# Mutating an antibody Fv against PTS transporter subunit EIIB

Our target is PTS transporter subunit EIIB from Reinekea.

Target sequence: MPEGGVAAEPADSVQPTAASPEHQQRASALLQELGGKDNVIGVLACATSRLRIELRQETQLDDTVLKTLGVTHVMKISDQVVHLLMGEQAADTEQALQSLLA

Starting Fv, numbered sequentially along each chain: VH: QVQLVQSGAEVKKPGASVKVSCKASGYTFTKYEMNWVRQATGQGLEWMGGMFLLDGWIGYAQKFQGRVTMTTNTAISTAYMELSSLRSEDTAVYYCVRPPQLPYGGDPDDWFEPWGQGTLVTVSS VL: QSVLTQPPSASGTPGQRVTISCSGSSSNIEDSDVSWYQQLPGTAPKLLIYSNSNRASGVPDRFSGSKSGTSASLAIGGLQSEDEADYYCAAEYYDSNYQIVFGGGTRLTVL

Here is the predicted structure of the unmutated complex.
């Protein structure tokens, strides 16, 4: 049977996958470091390697703890916006955080 | 269709400035980053800087700090890169580039990385 | 003196596997992700590999990326004549500020 009947797919989309237990645990710990669910307004994976975090209010971030969670650098964009350099973990971490924030 | 279309080639004298435009279409301009990368003839790629429009963030490569200004006109979905005090070694093709985003549940176009067609800037006396 | 060092050239014959290296430091390759770009003659570069090993949309699976310590590698299996191009690695890094750096590029010739 020829494959000519398959509907054309749009350009590749990010298909959601269930976050692994490891990513969920990492995301939960990260959320606590960010001031908890009440302090995190939004999350967005950017440029394949960064996780943008929008905060209700600025919080003190512990670099040592953040490194154990896969954050190699913190870019302070403003008092309420940080980008976390997380490399390849950024997209999966966003997915896990979105689930925790729902 | 996501597309980045740049202004045409320019010829400049040393000491002048050049402003290259990059018109975006097919996506929500203000939700993405825009980078600028140049390539001198027979040379490699060189990041000049970038903007994250959502946050108003601007970062310039250290080499170009003080000579480069990146701006936007969001009403017409256009980014600009201006390079001042031009020298002959600034002769290059200048590209605008939209880095991908990999948001959970995002559109296919979010993680595509379009490049503009390039703008040749020639600096000669 | 590129921060990321690539061999200036590489070559192979159709069907072979070719590997292109990218050497950096702890502050860029080790601490961050590596991307790879293909530039065909007369065209803008195209993203091949992001996040060290993930293929961009539409990139054949004969292209693969890897990272170990301060080095990254692009492998091209089943080499084809259309693979003749310039290849660049790129990485984000923090020195005293956020930067993106490209390797010097590798010209791949398919014999």
């Amino acid at each position: 049977m020829p494959e000519g009947g398959v509907a054309a797919e749009p350009a590749d989309s990010v298909q959601p996958t269930a976050a692994s237990p490891e990513h969920q645990q990492r995301a939960s710990a990260l959320l606590q470091e960010l001031g908890g669910k009440d302090n995190v307004i939004g999350v967005l994976a950017c440029a394949t390697s960064r996780l943008r975090i929008e905060l209700r209010q600025e919080t003190q971030l512990d670099d040592t703890v953040l490194k154990t969670l896969g954050v190699t650098h913190v870019m302070k964009i403003s008092d309420q916006v940080v980008h976390l350099l997380m490399g390849e973990q950024a997209a999966d971490t966003e997915q896990a955080l979105q689930s925790l924030l729902a | 269709q996501v597309q980045l279309v740049q202004s045409g080639a320019e010829v400049k004298k040393p000491g002048a400035s050049v402003k290259v435009s990059c018109k975006a279409s097919g996506y929500t301009f203000t939700k993405y980053e825009m980078n600028w990368v140049r390539q001198a003839t027979g040379q490699g790629l060189e990041w000049m800087g970038g903007m994250f429009l959502l946050d108003g963030w601007i970062g310039y490569a250290q080499k170009f700090q003080g000579r480069v200004t990146m701006t936007t006109n969001t009403a017409i979905s256009t980014a600009y890169m201006e390079l001042s005090s031009l020298r002959s070694e600034d002769t290059a093709v200048y590209y605008c580039v939209r880095p991908p985003q990999l948001p959970y549940g995002g559109d296919p176009d979010d993680w595509f990385e379009p490049w503009g067609q390039g703008t040749l800037v020639t600096v000669s006396s | 003196q590129s921060v990321l060092t690539q061999p200036p050239s590489a070559s192979g014959t159709p069907g072979q596997r070719v590997t292109i290296s990218c050497s950096g430091s702890s502050s860029n390759i080790e601490d961050s992700d590596v991307s790879w770009y293909q530039q065909l003659p007369g065209t803008a570069p195209k993203l091949l590999i992001y996040s060290n090993s993930n293929r961009a949309s539409g990139v054949p699976d004969r292209f693969s990326g890897s990272k170990s310590g301060t080095s990254a590698s692009l492998a091209i299996g089943g080499l084809q004549s259309e693979d003749e191009a310039d290849y660049y690695c790129a990485a984000e890094y923090y020195d005293s500020n956020y930067q993106i750096v490209f390797g010097g590029g590798t010209r791949l010739t398919v014999l």

Every structure and binding effect we discuss is a model's prediction, not an experimental finding.

## 1. VH P100Y and D109E

Per the model, VH P100Y with D109E leaves binding about level with our reference, the starting design. Tyrosine keeps the proline's contact with target T48 but loses its backbone hydrogen bond to target A47. As the pose shifts, neighbouring VH Q101 bonds to A47 instead, which may compensate. Position 109 has no lasting contact either way. We keep the reference.

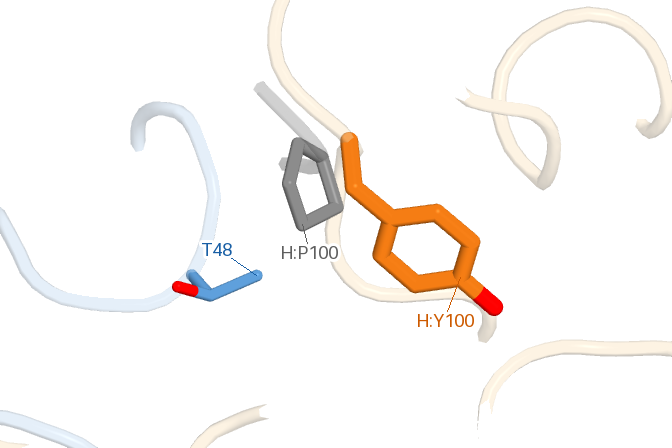
VH P100Y beside target T48, with the old side chain gray, the new one orange and the target blue. Throughout, dashed lines are the polar contacts of just the one model drawn; some don't hold up in repeat predictions, and the text doesn't count them.

## 2. VH Y104H and VL S57Y

VH Y104H and VL S57Y are expected to leave binding much as it is. In CDR-H3, histidine gives up the tyrosine's contacts with target E94 and Q98, keeps Q95 and hydrogen-bonds to the backbone of A91. The new VL tyrosine reaches target A7 and A8. Gains and losses seem to cancel, and neither mutation is kept.

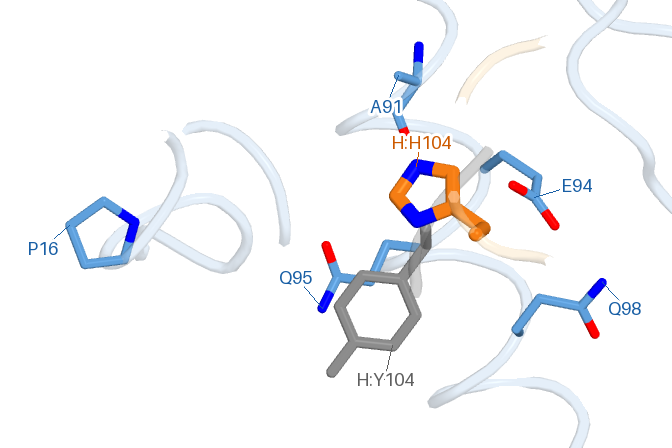
VH Y104H with target P16, A91, E94, Q95 and Q98.

## 3. VH E33G and VL Y50R

With VH E33G and VL Y50R applied, predicted binding is sharply reduced, and the model finds no reliable pose. Glycine cannot make the salt bridge from VH E33 to target R50, while arginine puts a charge where a framework tyrosine rests against target T48. Either could be responsible. The reference stands.

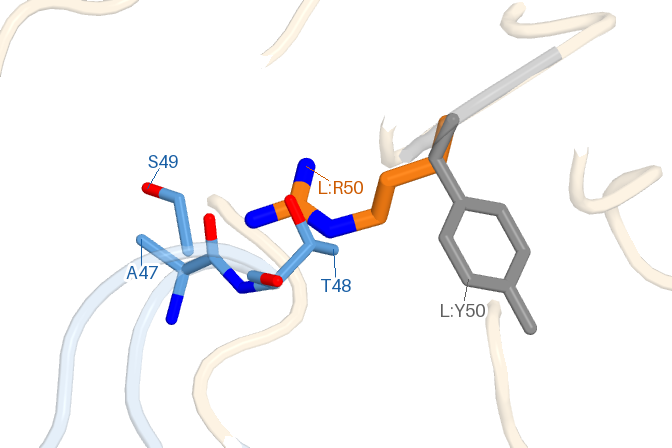
VL Y50R, overlaid on the reference pose, with target A47, T48 and S49.

## 4. VH L102I, VL D31N and VL Y94M

Modelled binding falls steeply after VH L102I, VL D31N and VL Y94M, and the Fv docks differently. VL Y94 lies across target H73, M75 and L85 in the reference, whereas methionine meets L44, C46 and R52. VL position 31 loses its hydrogen bond to target T72, and VH position 102 leaves target T48 for the backbone of K76. Perhaps the flat tyrosine ring helps set the orientation, but nothing isolates it. We discard all three.

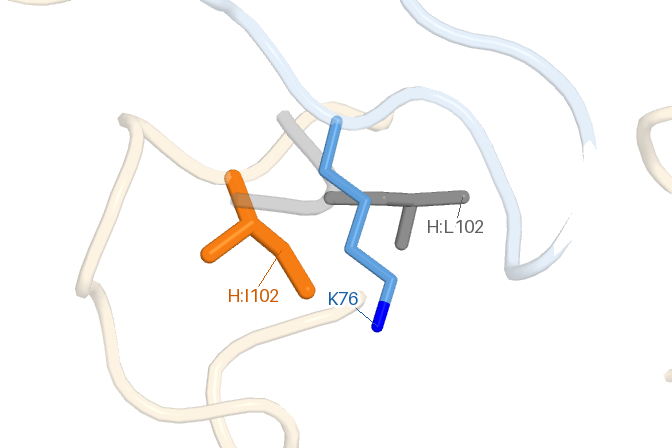
VH L102I near target K76, with the old binder overlaid on the new pose.

## 5. VH D109G, VL S51A and VL Y98W

VH D109G, VL S51A and VL Y98W are expected to improve binding. Tryptophan in CDR-L3 keeps the contact with target M75, and its broader ring plausibly suits that flexible, nonpolar side chain. VL position 51 still only grazes the target, and VH position 109 stays clear. The pose adjusts, bringing VL S32 against target L85 and VL D33 against target S49. We cannot divide the credit, and this variant becomes the reference.

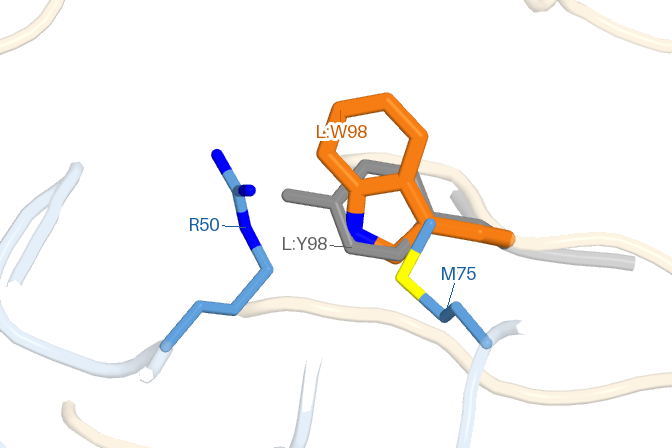
VL Y98W with target R50 and M75.

## 6. VH F52L and D110W

With VH F52L and D110W in place, predicted binding is much weaker, with no dependable pose. In the reference, F52 of CDR-H2 nestles among target R50, M75, I77 and H83, a strand surface that leucine may cover poorly. Tryptophan also adds considerable bulk where VH D110 meets target P2. Neither mutation is retained.

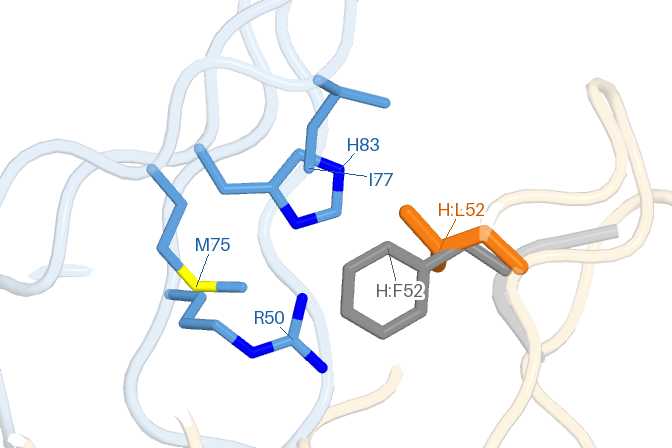
VH F52L, overlaid on the reference pose, with target R50, M75, I77 and H83.

## 7. VH F52Y, VL N52D and VL E92T

The model has binding moving far downward after VH F52Y, VL N52D and VL E92T, and cannot place the Fv with confidence. Tyrosine adds a hydroxyl to a partly nonpolar site. Aspartate turns a hydrogen-bond partner of target E88 into a like charge. Threonine removes the salt bridge from VL E92 to target R50 and may not reach target S49. With so many suspects we blame none alone, and the reference stays.

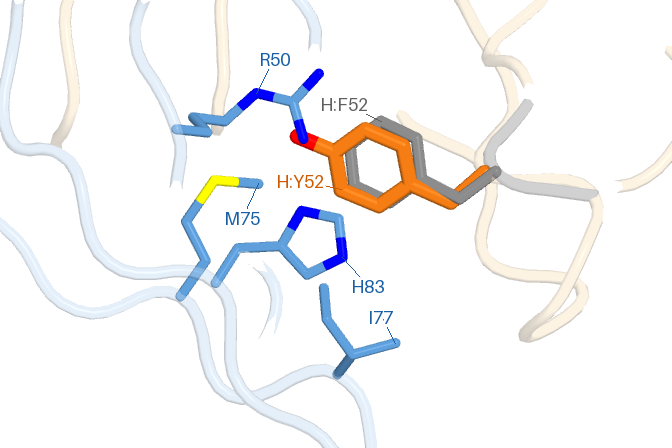
VH F52Y, overlaid on the reference pose, with target R50, M75, I77 and H83.

## 8. VH L54E, VH P108S and VL E92R

VH L54E, VH P108S and VL E92R are expected to weaken binding greatly, and no trustworthy pose emerges. Arginine reverses the charge facing target R50, so repulsion is a natural guess. But glutamate also replaces a leucine lying against target R52, and serine may loosen CDR-H3, although P108 has no stable target contact. We set this variant aside.

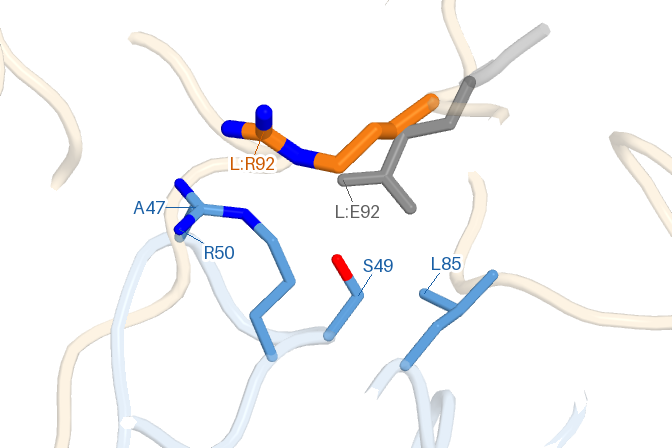
VL E92R, overlaid on the reference pose, with target A47, S49, R50 and L85.

## 9. VH L54E and D110G

With VH L54E and D110G applied, computed binding is heavily reduced, again without a reliable pose. You might expect glutamate to welcome target R52, but VH D55 already pairs with that arginine, and leucine may serve better against its hydrocarbon stem. Glycine also removes the side chain at position 110, which touches target P2, so L54E is still not tested alone. The reference is unchanged.

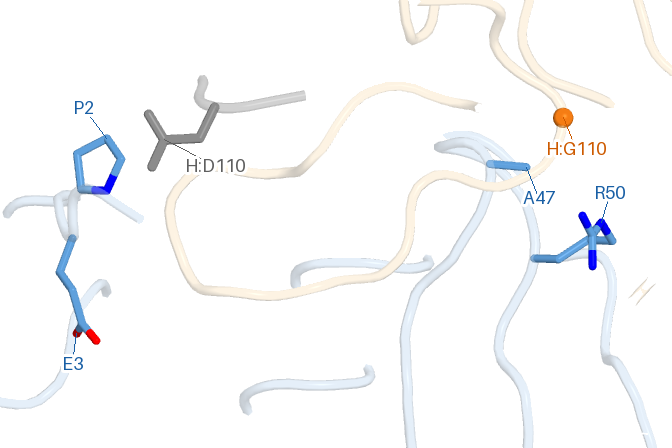
VH D110G, overlaid on the reference pose, with target P2, E3, A47 and R50.

## 10. VH L102D and VL D33T

Per the model, binding moves upward after VH L102D and VL D33T. In CDR-L1, D33 bonds to the backbone of target E88 but sits close to its negative charge. Neutral threonine stays against target S49, G87 and E88 and hydrogen-bonds to T48 instead, so relief of repulsion is a plausible reading. VH position 102 merely brushes target A45 before and A91 after. Although VL D31 loses its bond to target T72, this pair gives us a new reference.

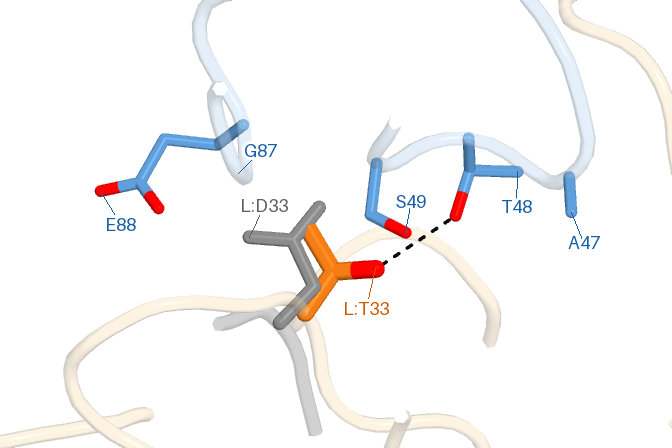
VL D33T with target A47, T48, S49, G87 and E88.

## 11. VH E33W and P99M

VH E33W with P99M is expected to weaken binding severely, leaving the pose unresolved. Like glycine earlier, tryptophan cannot form the salt bridge to target R50, which suggests that the charge matters. Methionine, however, also replaces a rigid proline seated against target A47. We carry neither forward.

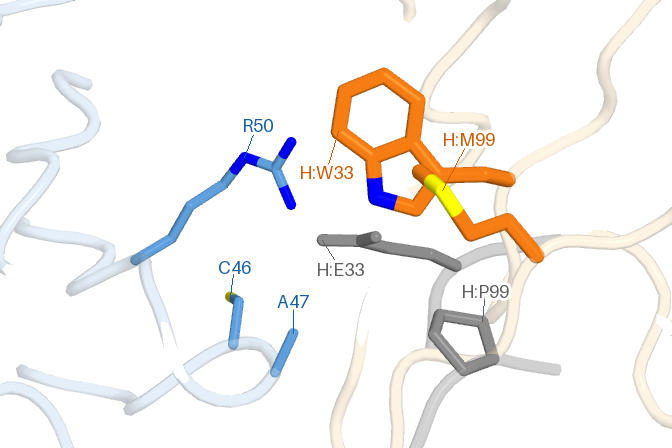
VH E33W and P99M with target C46, A47 and R50.

## 12. VH K31Y and F52T

With VH K31Y and F52T applied, predicted binding is reduced. Small, polar threonine only skims target H83, losing the phenylalanine's contacts with R50, M75 and I77. Position 31 gives up just a faint touch on target L44, so the missing ring is the likelier cause. VL W98 gains contact with target R50, apparently not enough, and the reference holds.

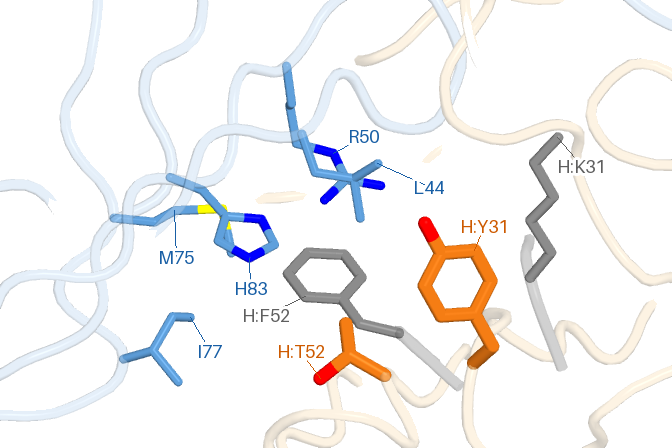
VH F52T and K31Y with target L44, R50, M75, I77 and H83.

## 13. VH D55L, VH D102P and VL S32G

Modelled binding drops a long way after VH D55L, VH D102P and VL S32G, with no convincing pose. Leucine resembles aspartate in shape but can make neither its salt bridge to target R52 nor its hydrogen bond to H83. The other positions touch the target only lightly, though proline and glycine could reshape their loops. We keep the reference.

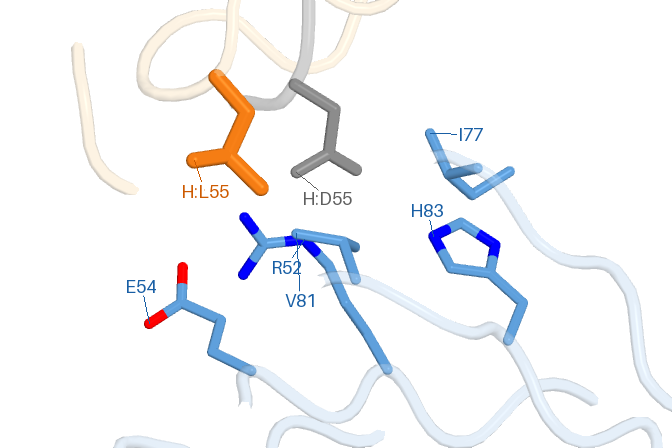
VH D55L with target R52, E54, I77, V81 and H83.

## 14. VH F52H, VH D102E and VL A51L

VH F52H, VH D102E and VL A51L are expected to weaken binding substantially. Histidine holds target H83 but loses R50, M75 and I77, so an aromatic ring alone may not suffice. The longer glutamate reaches target A91 while bringing its charge near E94. Leucine presses on target T48 and E88, and VL Y50 loses T48, possibly through crowding. None is adopted.

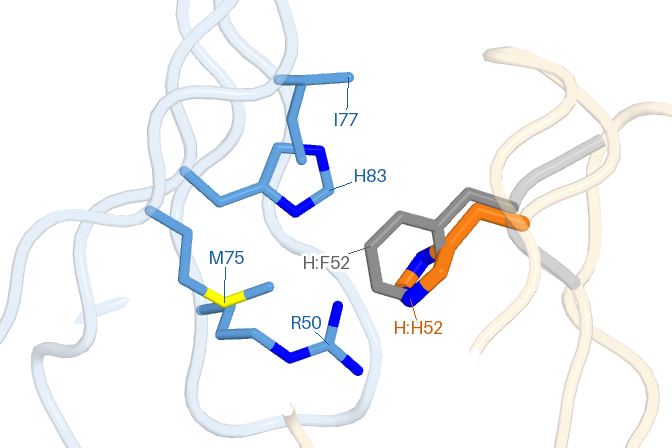
VH F52H with target R50, M75, I77 and H83.

## 15. VH Q101E, VH Y104R and VL N54K

With VH Q101E, VH Y104R and VL N54K applied, predicted binding is enhanced. Where glutamine only grazes the target, glutamate settles against C46 and hydrogen-bonds to the backbone of A47. Arginine trades the tyrosine's contacts with target A11 and Q95 for glancing ones, including acidic E94, while VL position 54 stays out of contact. The firmer hold at position 101 may explain the gain, though it is not isolated. This becomes the reference.

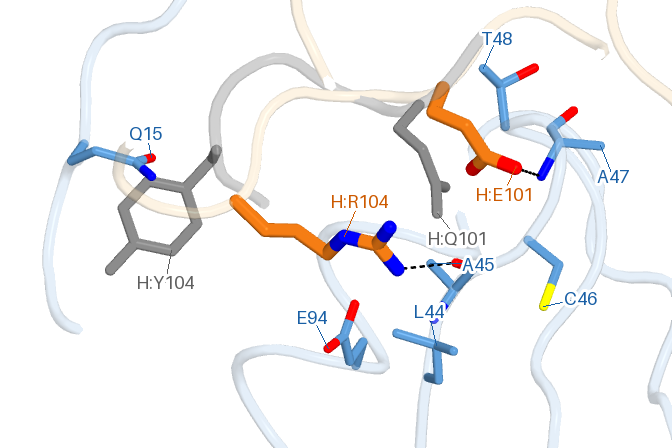
VH Y104R and Q101E with target Q15, L44, A45, C46, A47, T48 and E94, the old binder overlaid on the new pose.

## 16. VH W111I, VL Y50Q and VL I100T

Per the model, binding moves steeply downward after VH W111I, VL Y50Q and VL I100T. Isoleucine loses the tryptophan's contacts with target A7, A8 and E9. Glutamine sits closer to target T48, and VL position 100 stays off the target. As the pose shifts, VH F52 slips away from target R50, M75 and I77, so the cost may arise indirectly. The reference stands.

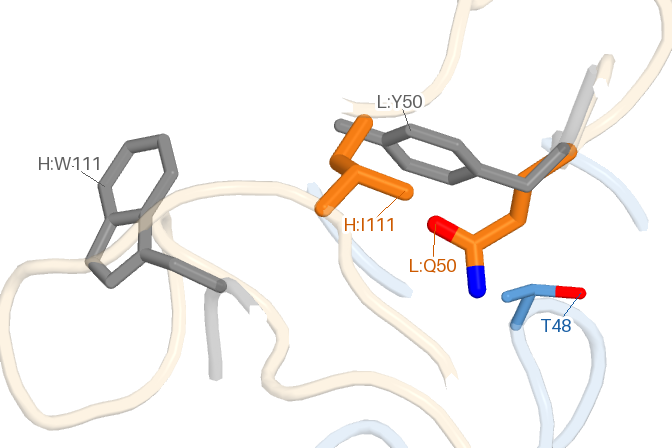
VH W111I and VL Y50Q with target T48, the old binder overlaid on the new pose.

## What this target wants

Our best design is variant 15, predicted to bind far better than the start, with a confidently modelled interface. It carries VH Q101E, L102D, Y104R and D109G, and VL D33T, S51A, N54K and Y98W.

Final Fv: VH: QVQLVQSGAEVKKPGASVKVSCKASGYTFTKYEMNWVRQATGQGLEWMGGMFLLDGWIGYAQKFQGRVTMTTNTAISTAYMELSSLRSEDTAVYYCVRPPEDPRGGDPGDWFEPWGQGTLVTVSS VL: QSVLTQPPSASGTPGQRVTISCSGSSSNIEDSTVSWYQQLPGTAPKLLIYANSKRASGVPDRFSGSKSGTSASLAIGGLQSEDEADYYCAAEYYDSNWQIVFGGGTRLTVL

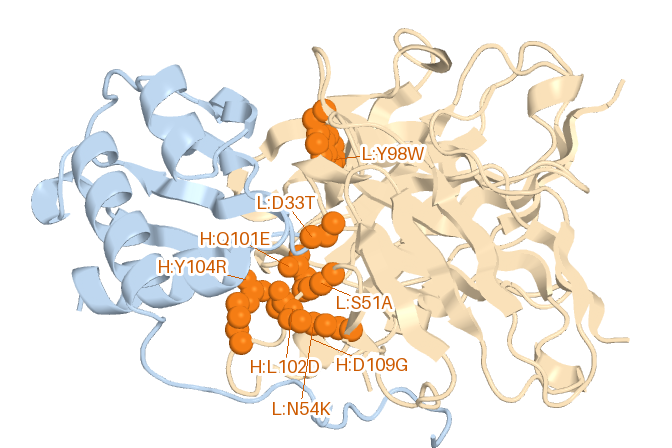
The final complex, with the target pale blue, the binder pale orange and side chains that differ from the start as orange spheres.

Remember that mutations always come in groups here, so each preference is an inference. The predictions favor acids facing the target's arginines: VH E33 and VL E92 at R50, and VH D55 at R52. They favor large nonpolar rings over the strands, with VH F52, VH W57 and VL W98 around target M75 and I77, and VL Y94 at target H73.

Along the target's loops, they favor hydrogen-bonding side chains: VH E101 at the backbone of A47, and neutral VL T33 and N52 at T48 and E88. The best design also keeps VH L54 against target R52 and VH W111 against target A7 to E9.

The predictions argue against replacing VH F52, removing or reversing those salt bridges, and bringing negative charge close to target E88 or E94.